The target is a Halobacterial output domain-containing protein from Natrialbaceae.

Target sequence: MNTLINADDSSTAVTSAITADWDADTENTPVYAIVFAVAEAEGVDPVDLPPLYETIDPEALNDLLSSRDDSTVATVEFEYAGYAVTVSGEGTVTVRSDSP

Starting antibody Fv, numbered sequentially along each chain (H: marks heavy, L: light, and target residues have no prefix): VH: QVQLQQSGPRLVRPSQTLSLTCAISGDSIDMRFFLWSWIRQSPSRGLEWLGRTYYKSEWNNYYAVSVKSRITVNPDTSRNQFTLQLNSVTPEDTALYYCARIDLLLYSRTALEYWGQGTLVTVSS VL: QSALTQPASVSGSPGQSITISCTGTSSDIGGYNYVSWYQQHPDKAPKVLLYDVSYRRSGVSSRFSGSKSGNTASLTISGLQAEDQADYHCSSLDDDDRLVFGGGTKLTVL

Structure prediction before any mutation:
């Protein structure tokens, strides 16, 4: 039986995203959360990624996002290892493929 | 914040074993990608790297040639610390001893980013 | 004796620039880009300023810069200030993945 056939496929390609958490009170700093999330997206060991310090100062990023008291929500966006990275002061990291 | 706190005796007799402890707060010692190192400093030799350990599936040690026959670095995950053991010491082992950490994710292999406060050890009769 | 050679001392006046050299071999500085620089004030542990030749640790003033040419690495301090008076140490990895240090340089600010 030759069934026709494919229905019209109108689906739009969906950019994959990986979401991770960071926590200023633990070892899971913004920098580690970013590197581990990008390593997961790329399917590699974190040490096989390009060094983050070639893109952004890691200690400055940790200090910026680790605000306290009447902390201001900060959001940092940058490209790293070919991925679009968004980091919020509220404890989230989002990594998206930066493929158009 | 990460801190390295050293402890151990300040006077050791020749031929005995020098033993120093470095206790870590602010991070777990068995996190991957940290090199936990011992360095010593003397007026005659300056800074001298002695060795390090790191955790990847298991603990992996690497030592300076000058001391490798006498040195052991022992991690203790239950106490979140690591120790230096240097056997058969002589007066030439008199130095200020430091523990220190390298973070391979933030830096390649070269930055001793956090240091202990130092322990001056005198080897003398 | 140190694997890397530094001048024993250098001096400068406030506002001047000074450079501290660190010379090794093709088996360390010449072969790799793993040079770090440390500042050590009296009775204190060393503090890393620069790593991988020219990258500054967060919080280190842009007055500190690093470079290398052949077997020689250089630390340059511009706009010299009184608090820059300290000992300065260089380090590198060698062919055997071991860390080696220079003999240290005492910087005096006049």
């Amino acid at each position: 039986m030759n069934t026709l056939i494919n229905a019209d496929d109108s689906s739009t390609a969906v950019t994959s995203a990986i979401t991770a958490d960071w926590d200023a009170d633990t070892e899971n700093t913004p920098v580690y959360a970013i590197v581990f999330a990008v390593a997961e997206a790329e399917g590699v060991d974190p040490v096989d990624l390009p060094p983050l310090y070639e893109t952004i100062d890691p200690e400055a990023l940790n200090d910026l996002l680790s605000s306290r008291d009447d902390s201001t929500v900060a959001t940092v966006e940058f490209e790293y290892a070919g991925y679009a990275v968004t980091v919020s002061g509220e404890g989230t990291v989002t990594v998206r493929s930066d493929s158009p | 914040q990460v801190q390295l706190q050293q402890s151990g005796p300040r006077l050791v007799r020749p031929s005995q074993t020098l033993s120093l402890t470095c206790a870590i707060s602010g991070d777990s010692i068995d996190m991957r990608f940290f090199l936990w190192s011992w360095i010593r400093q003397s007026p005659s030799r300056g800074l001298e790297w002695l060795g390090r350990t790191y955790y990847k599936s298991e603990w992996n040690n690497y030592y300076a040639v000058s001391v490798k026959s006498r040195i052991t670095v022992n991690p203790d995950t239950s106490r979140n610390q690591f120790t230096l053991q240097l056997n058969s010491v002589t007066p030439e082992d008199t130095a200020l001893y430091y523990c220190a950490r390298i973070d391979l994710l933030l830096y390649s292999r070269t930055a001793l980013e956090y240091w202990g406060q130092g322990t001056l050890v005198t080897v003398s009769s | 004796q140190s694997a890397l050679t530094q001048p024993a001392s250098v001096s400068g006046s406030p506002g001047q620039s000074i450079t501290i050299s660190c010379t090794g071999t093709s088996s360390d500085i010449g072969g790799y880009n793993y040079v770090s620089w440390y500042q050590q004030h009296p009775d204190k542990a060393p503090k890393v300023l620069l790593y991988d030749v020219s990258y500054r640790r967060s919080g280190v003033s842009s007055r500190f810069s690093g470079s290398k040419s052949g077997n020689t690495a250089s630390l340059t301090i511009s706009g010299l200030q009184a608090e820059d008076q300290a000992d300065y140490h260089c380090s590198s990895l060698d062919d055997d993945d071991r860390l080696v240090f220079g003999g240290g340089t005492k910087l005096t600010v006049l």

Every structure and outcome here reflects a computational prediction of the interface, not an experiment.

## Step 1: Two aspartates

We begin with threonine in place of H:Asp103 and leucine in place of L:Asp52. The first aspartate hydrogen-bonds to and rests against the target's Tyr32, and the second hydrogen-bonds to Tyr53.

The pair is expected to reduce affinity sharply, so the starting design remains the reference, our best so far. The variant has no reliable binding pose. Losing the bonds to the tyrosines may be why, though neither swap is tested alone.

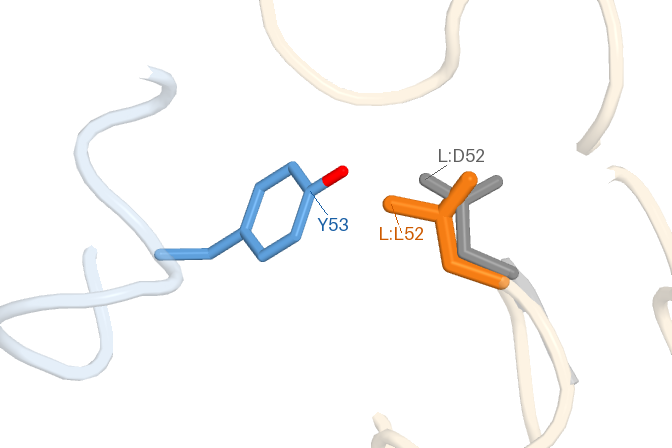
Leucine in place of L:Asp52 near Tyr53, overlaid on the earlier pose, with the old side chain gray, the new one orange and the target blue. Throughout, dashed lines are the polar contacts of just the one model drawn; the discussion ignores those that don't recur across predictions.

## Step 2: Proline in CDR-H3

Next comes proline in place of H:Arg109, which makes no consistent contact with the target.

The swap is computed to be favorable and joins the reference. Proline makes no lasting contact either. Elsewhere, H:Glu113 is no longer close to the like-charged Glu59, but L:Asp52 now approaches Glu54. The contacts don't explain the gain; perhaps proline stiffens the loop.

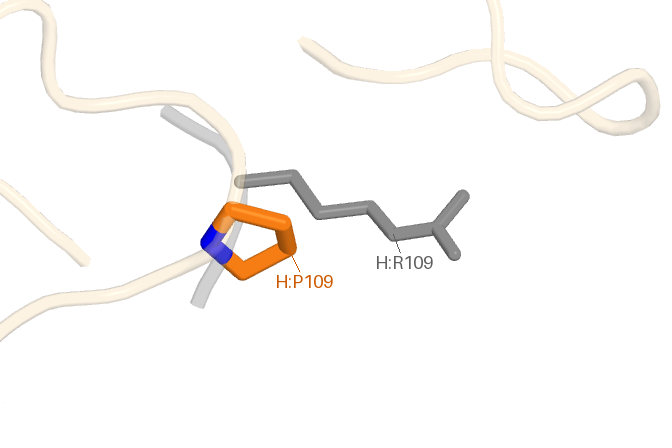
Proline in place of H:Arg109, with no target residue near enough to draw.

## Step 3: Charges in CDR-H1

This step puts arginine in place of H:Ile29 and glutamate in place of H:Arg32. The isoleucine has no regular partner on the target, and the old arginine only grazes Phe36.

The variant is superior by the score, and both swaps carry forward. H:Arg29 lies against Tyr32, while H:Glu32 just brushes Val47. H:Met31 leaves Glu27 and Tyr32, but H:Leu105 and H:Leu106 gain backbone hydrogen bonds with Leu52 and Tyr53, respectively. A better-seated CDR-H3 may account for part of the gain.

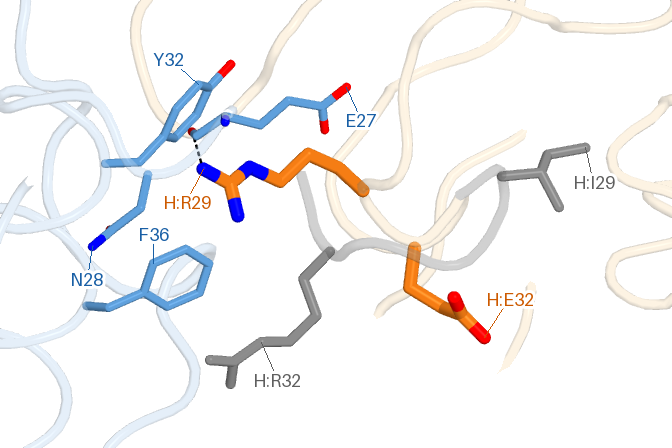
Arginine in place of H:Ile29 and glutamate in place of H:Arg32 near Glu27, Tyr32 and Phe36, with the old binder overlaid on the new pose.

## Step 4: Neighbors in CDR-H3

Now we have leucine in place of H:Tyr107 and glycine in place of H:Ser108. The tyrosine touches Pro58 and hydrogen-bonds to Glu59, while the serine sits against Tyr53.

Together they are computed to be unfavorable, and the reference stands. Leucine reaches Glu59 but has no hydroxyl to bond with it, and glycine loses Tyr53. The pose shifts, breaking the backbone bond between H:Leu105 and Leu52, so the original pair probably helps position the loop.

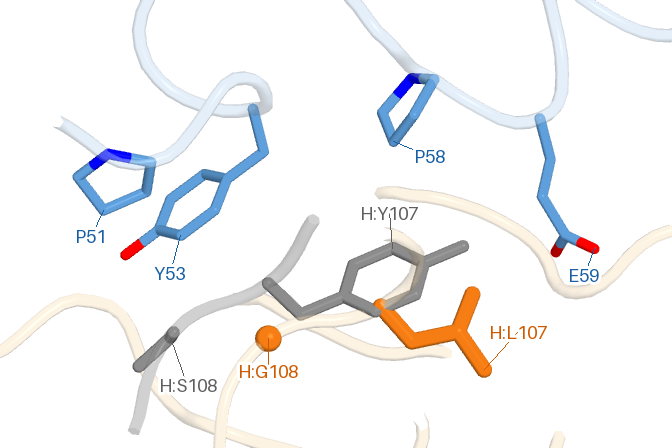
Leucine in place of H:Tyr107 and glycine in place of H:Ser108, with Pro51, Tyr53, Pro58 and Glu59.

## Step 5: Proline in CDR-L2

Here proline goes in place of L:Arg57, which forms a salt bridge with Glu59.

Predicted affinity is essentially unchanged, and the reference keeps arginine. Proline hardly reaches Glu59, while H:Arg29 picks up a contact with Glu27. Either the salt bridge contributes little or the new contact offsets its loss.

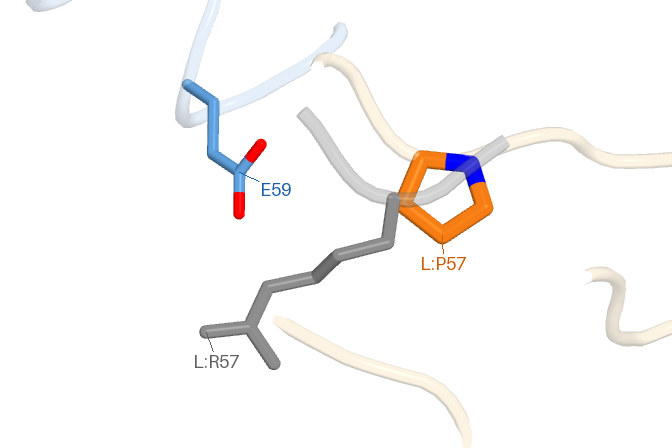
Proline in place of L:Arg57, beside Glu59.

## Step 6: Lysine in CDR-L2

The same position gets another swap: lysine in place of L:Arg57, the salt-bridge partner of Glu59.

By the score this is a tie, so arginine stays. Lysine preserves the bridge, as its positive charge would suggest, and H:Glu113 again sits near Glu59. Since proline fares similarly, the position seems tolerant.

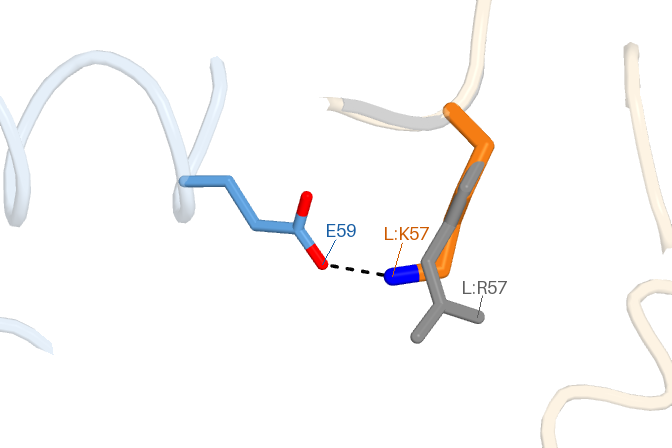
Lysine in place of L:Arg57, beside Glu59.

## Step 7: Two aliphatic swaps

This variant has isoleucine in place of H:Leu105 and leucine in place of H:Tyr107. H:Leu105 nestles among Tyr32, Val35, Phe36, Pro46 and Val47, and its backbone bonds to that of Leu52. The tyrosine contacts Pro58 and Glu59.

The result is far inferior by the score and is set aside. No dependable pose emerges, and this step alone cannot separate the two swaps.

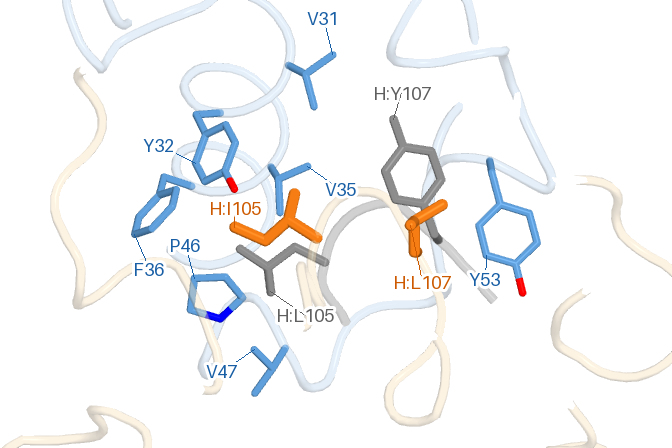
Isoleucine in place of H:Leu105 and leucine in place of H:Tyr107, with target residues including Tyr32, Phe36, Val47 and Tyr53.

## Step 8: One aliphatic swap

Isoleucine in place of H:Leu105 now appears alone, in that same hydrophobic pocket around Val35 and Phe36.

This too is expected to reduce affinity greatly, and leucine stays. Again the binder cannot be placed with confidence. The two side chains are isomers, but isoleucine branches closer to the backbone, which may spoil the pocket fit or the backbone bond to Leu52. Hydrophobicity alone is apparently not enough.

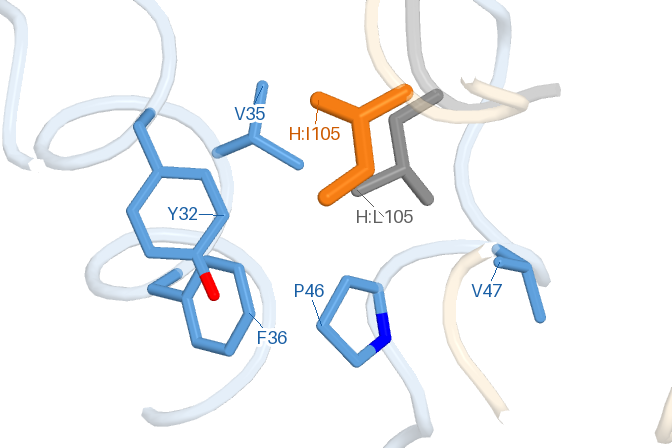
Isoleucine in place of H:Leu105, among Tyr32, Val35, Phe36, Pro46 and Val47.

## Step 9: Two arginines

We next see isoleucine in place of H:Arg29, which leans on Tyr32, and proline in place of L:Arg57, which pairs with Glu59.

The combination is computed to be strongly unfavorable and is dropped. Neither new residue holds a target contact. H:Met31 returns to Tyr32 and H:Lys56 bridges to Asp45, but H:Ser108 loses Tyr53. Because the proline alone is neutral in step 5, the heavy-chain swap is the likelier cause.

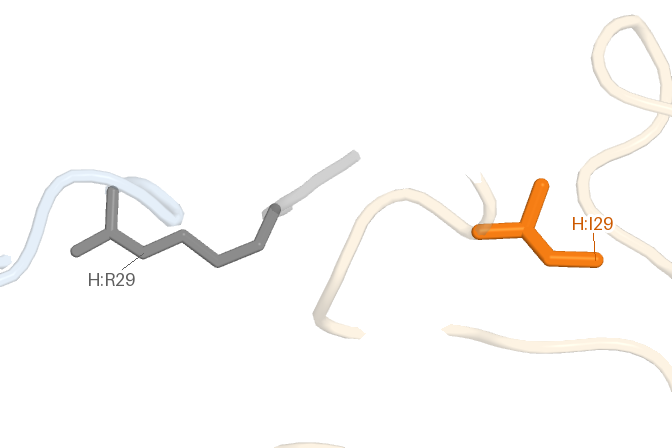
Isoleucine in place of H:Arg29, with the old binder overlaid on the new pose and no target residue near enough to draw.

## Step 10: Larger side chains in CDR-H3

Methionine goes in place of H:Asp103, which hydrogen-bonds to Tyr32, and tryptophan in place of H:Ser108, which touches Tyr53.

A large drop in affinity is predicted, leaving the reference as it is. There is no trustworthy pose to inspect. Methionine may forfeit the hydrogen bond, tryptophan may be too bulky, or both.

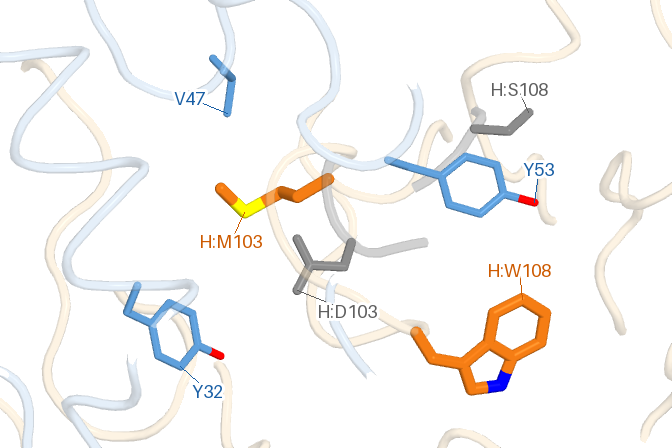
Methionine in place of H:Asp103 and tryptophan in place of H:Ser108, with Tyr32, Val47 and Tyr53.

## Step 11: An aspartate and a serine

This step combines leucine in place of H:Asp27, which lies near the like-charged Glu27, with glutamine in place of H:Ser108, the neighbor of Tyr53.

The pair is inferior by the score and is not kept. Glutamine adds a hydrogen bond to Tyr53, but leucine finds no partner and H:Ser28 loses a hydrogen bond to Glu27. That loss may outweigh the new bond and the relief from charge repulsion.

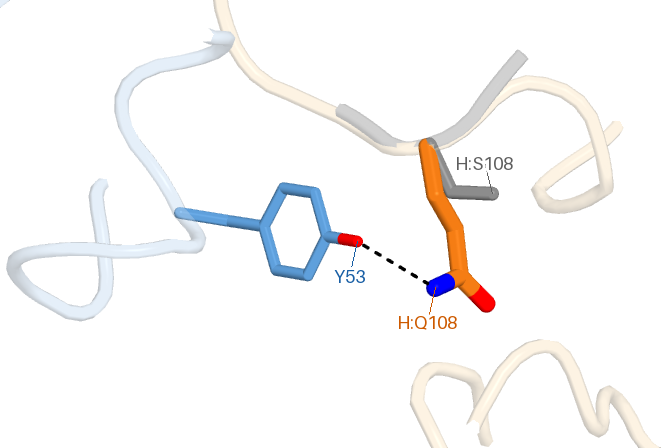
Glutamine in place of H:Ser108, beside Tyr53.

## Step 12: One swap on each chain

Next are asparagine in place of H:Arg29, which rests on Tyr32, and tyrosine in place of L:Ser58, which touches and hydrogen-bonds to Glu59.

These swaps are expected to enhance affinity, giving a new reference. Asparagine keeps the Tyr32 contact. The new tyrosine gives up serine's hydrogen bonds but spreads across Glu59, Ala60 and Asp63, bonding to the last. Wider coverage of this helix plausibly helps, though neither swap is isolated.

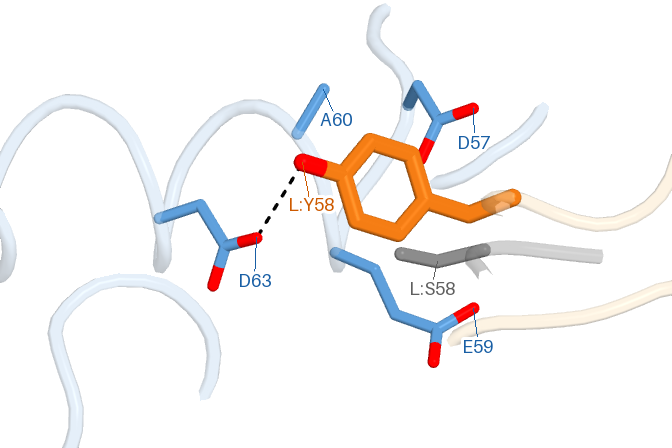
Tyrosine in place of L:Ser58, with Asp57, Glu59, Ala60 and Asp63.

## Step 13: Four swaps together

Arginine goes in place of both H:Asp27 and H:Asn29, and alanine in place of both H:Leu35 and L:Asn33. The aspartate has a backbone hydrogen bond to Glu27 despite their like charges, and H:Asn29 touches Tyr32. The other two have no persistent target contact.

The set is computed to be favorable, and all four enter the reference. H:Arg27 runs along Asp25, Thr26 and Glu27, bonding to the backbone of Asp25. H:Arg29 bonds to the backbone of Glu27 and lies against Glu27, Tyr32 and Phe36. H:Ser28 loses its bonds to Glu27, and the alanines add no contacts. Long, positive side chains probably suit this acidic loop, although the alanines could contribute indirectly.

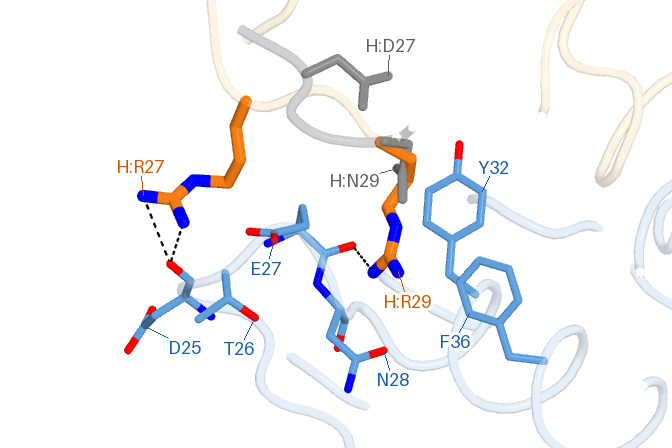
Arginine in place of H:Asp27 and H:Asn29, with Asp25, Thr26, Glu27, Asn28, Tyr32 and Phe36.

## Step 14: Lysine in CDR-H1

Here we have lysine in place of H:Arg29, which spans Glu27, Tyr32 and Phe36 and bonds to the Glu27 backbone.

The swap is computed to be roughly neutral, so the reference holds. Lysine touches the same three residues without the hydrogen bond, suggesting that packing matters more here than that bond.

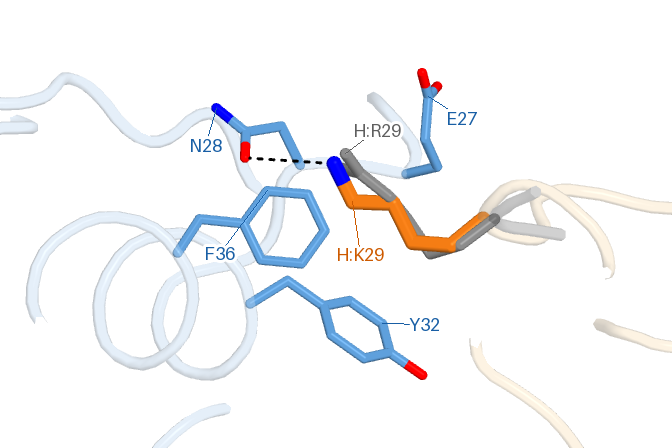
Lysine in place of H:Arg29, with Glu27, Asn28, Tyr32 and Phe36.

## Step 15: Neighbors in CDR-L2

Isoleucine goes in place of L:Arg57, which bridges to Glu59, and valine in place of L:Tyr58, which covers Glu59, Ala60 and Asp63.

The change is expected to reduce affinity and is not adopted. Isoleucine makes no stable contact, and valine reaches only Glu59. Since step 5 tolerates losing the salt bridge, the tyrosine's lost reach and hydrogen bond are the more likely cause.

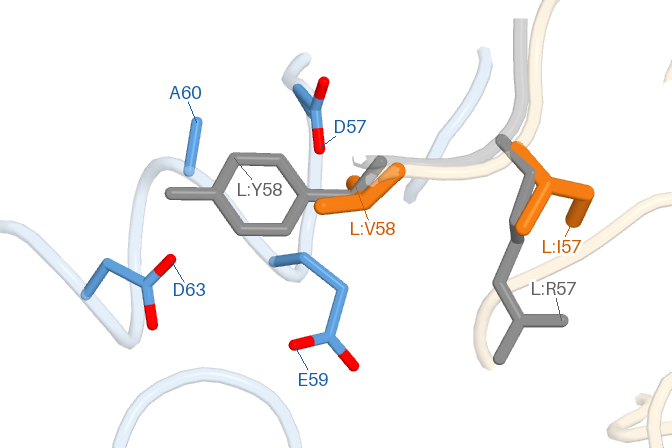
Isoleucine in place of L:Arg57 and valine in place of L:Tyr58, with Asp57, Glu59, Ala60 and Asp63.

## What this target wants

The best design is the reference from step 13, which builds on steps 2, 3 and 12. It is far superior to the start by the score, and its interface is predicted with confidence.

Final sequence: VH: QVQLQQSGPRLVRPSQTLSLTCAISGRSRDMEFFAWSWIRQSPSRGLEWLGRTYYKSEWNNYYAVSVKSRITVNPDTSRNQFTLQLNSVTPEDTALYYCARIDLLLYSPTALEYWGQGTLVTVSS VL: QSALTQPASVSGSPGQSITISCTGTSSDIGGYAYVSWYQQHPDKAPKVLLYDVSYRRYGVSSRFSGSKSGNTASLTISGLQAEDQADYHCSSLDDDDRLVFGGGTKLTVL

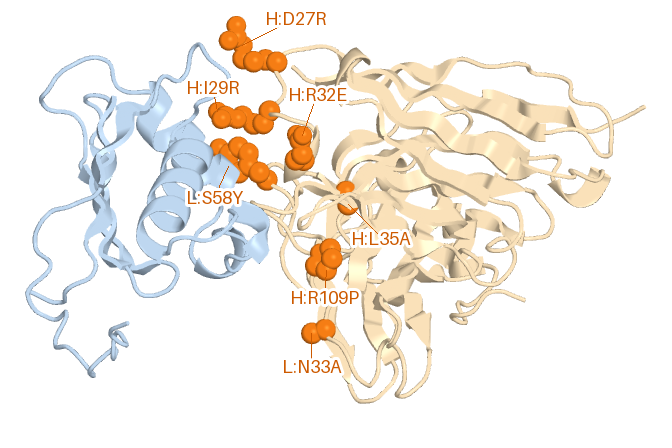
The final complex, with the target pale blue, the binder pale orange and side chains that differ from the start as orange spheres.

The predictions favor a hydrophobic center built on CDR-H3. H:Leu105 fills the pocket formed by Tyr32, Val35, Phe36, Pro46 and Val47, and both it and H:Leu106 pair with the target's backbone. Around them, the favored designs keep H:Asp103, L:Asp52 and H:Tyr107 as hydrogen-bond partners for Tyr32, Tyr53 and Glu59, respectively, with the small H:Ser108 against Tyr53. The evidence for those four comes only from paired swaps.

At the acidic edges, the predictions favor reach: arginine at H:27 along the Asp25 loop, and tyrosine at L:58 extending to Asp63. H:29 appears to need a side chain that meets Tyr32, as arginine, lysine and asparagine do. The salt bridge from L:57 seems optional.

The predictions argue against isoleucine at H:105 and probably at H:29, and against trading the central hydrogen-bonding residues or L:Tyr58 for nonpolar side chains.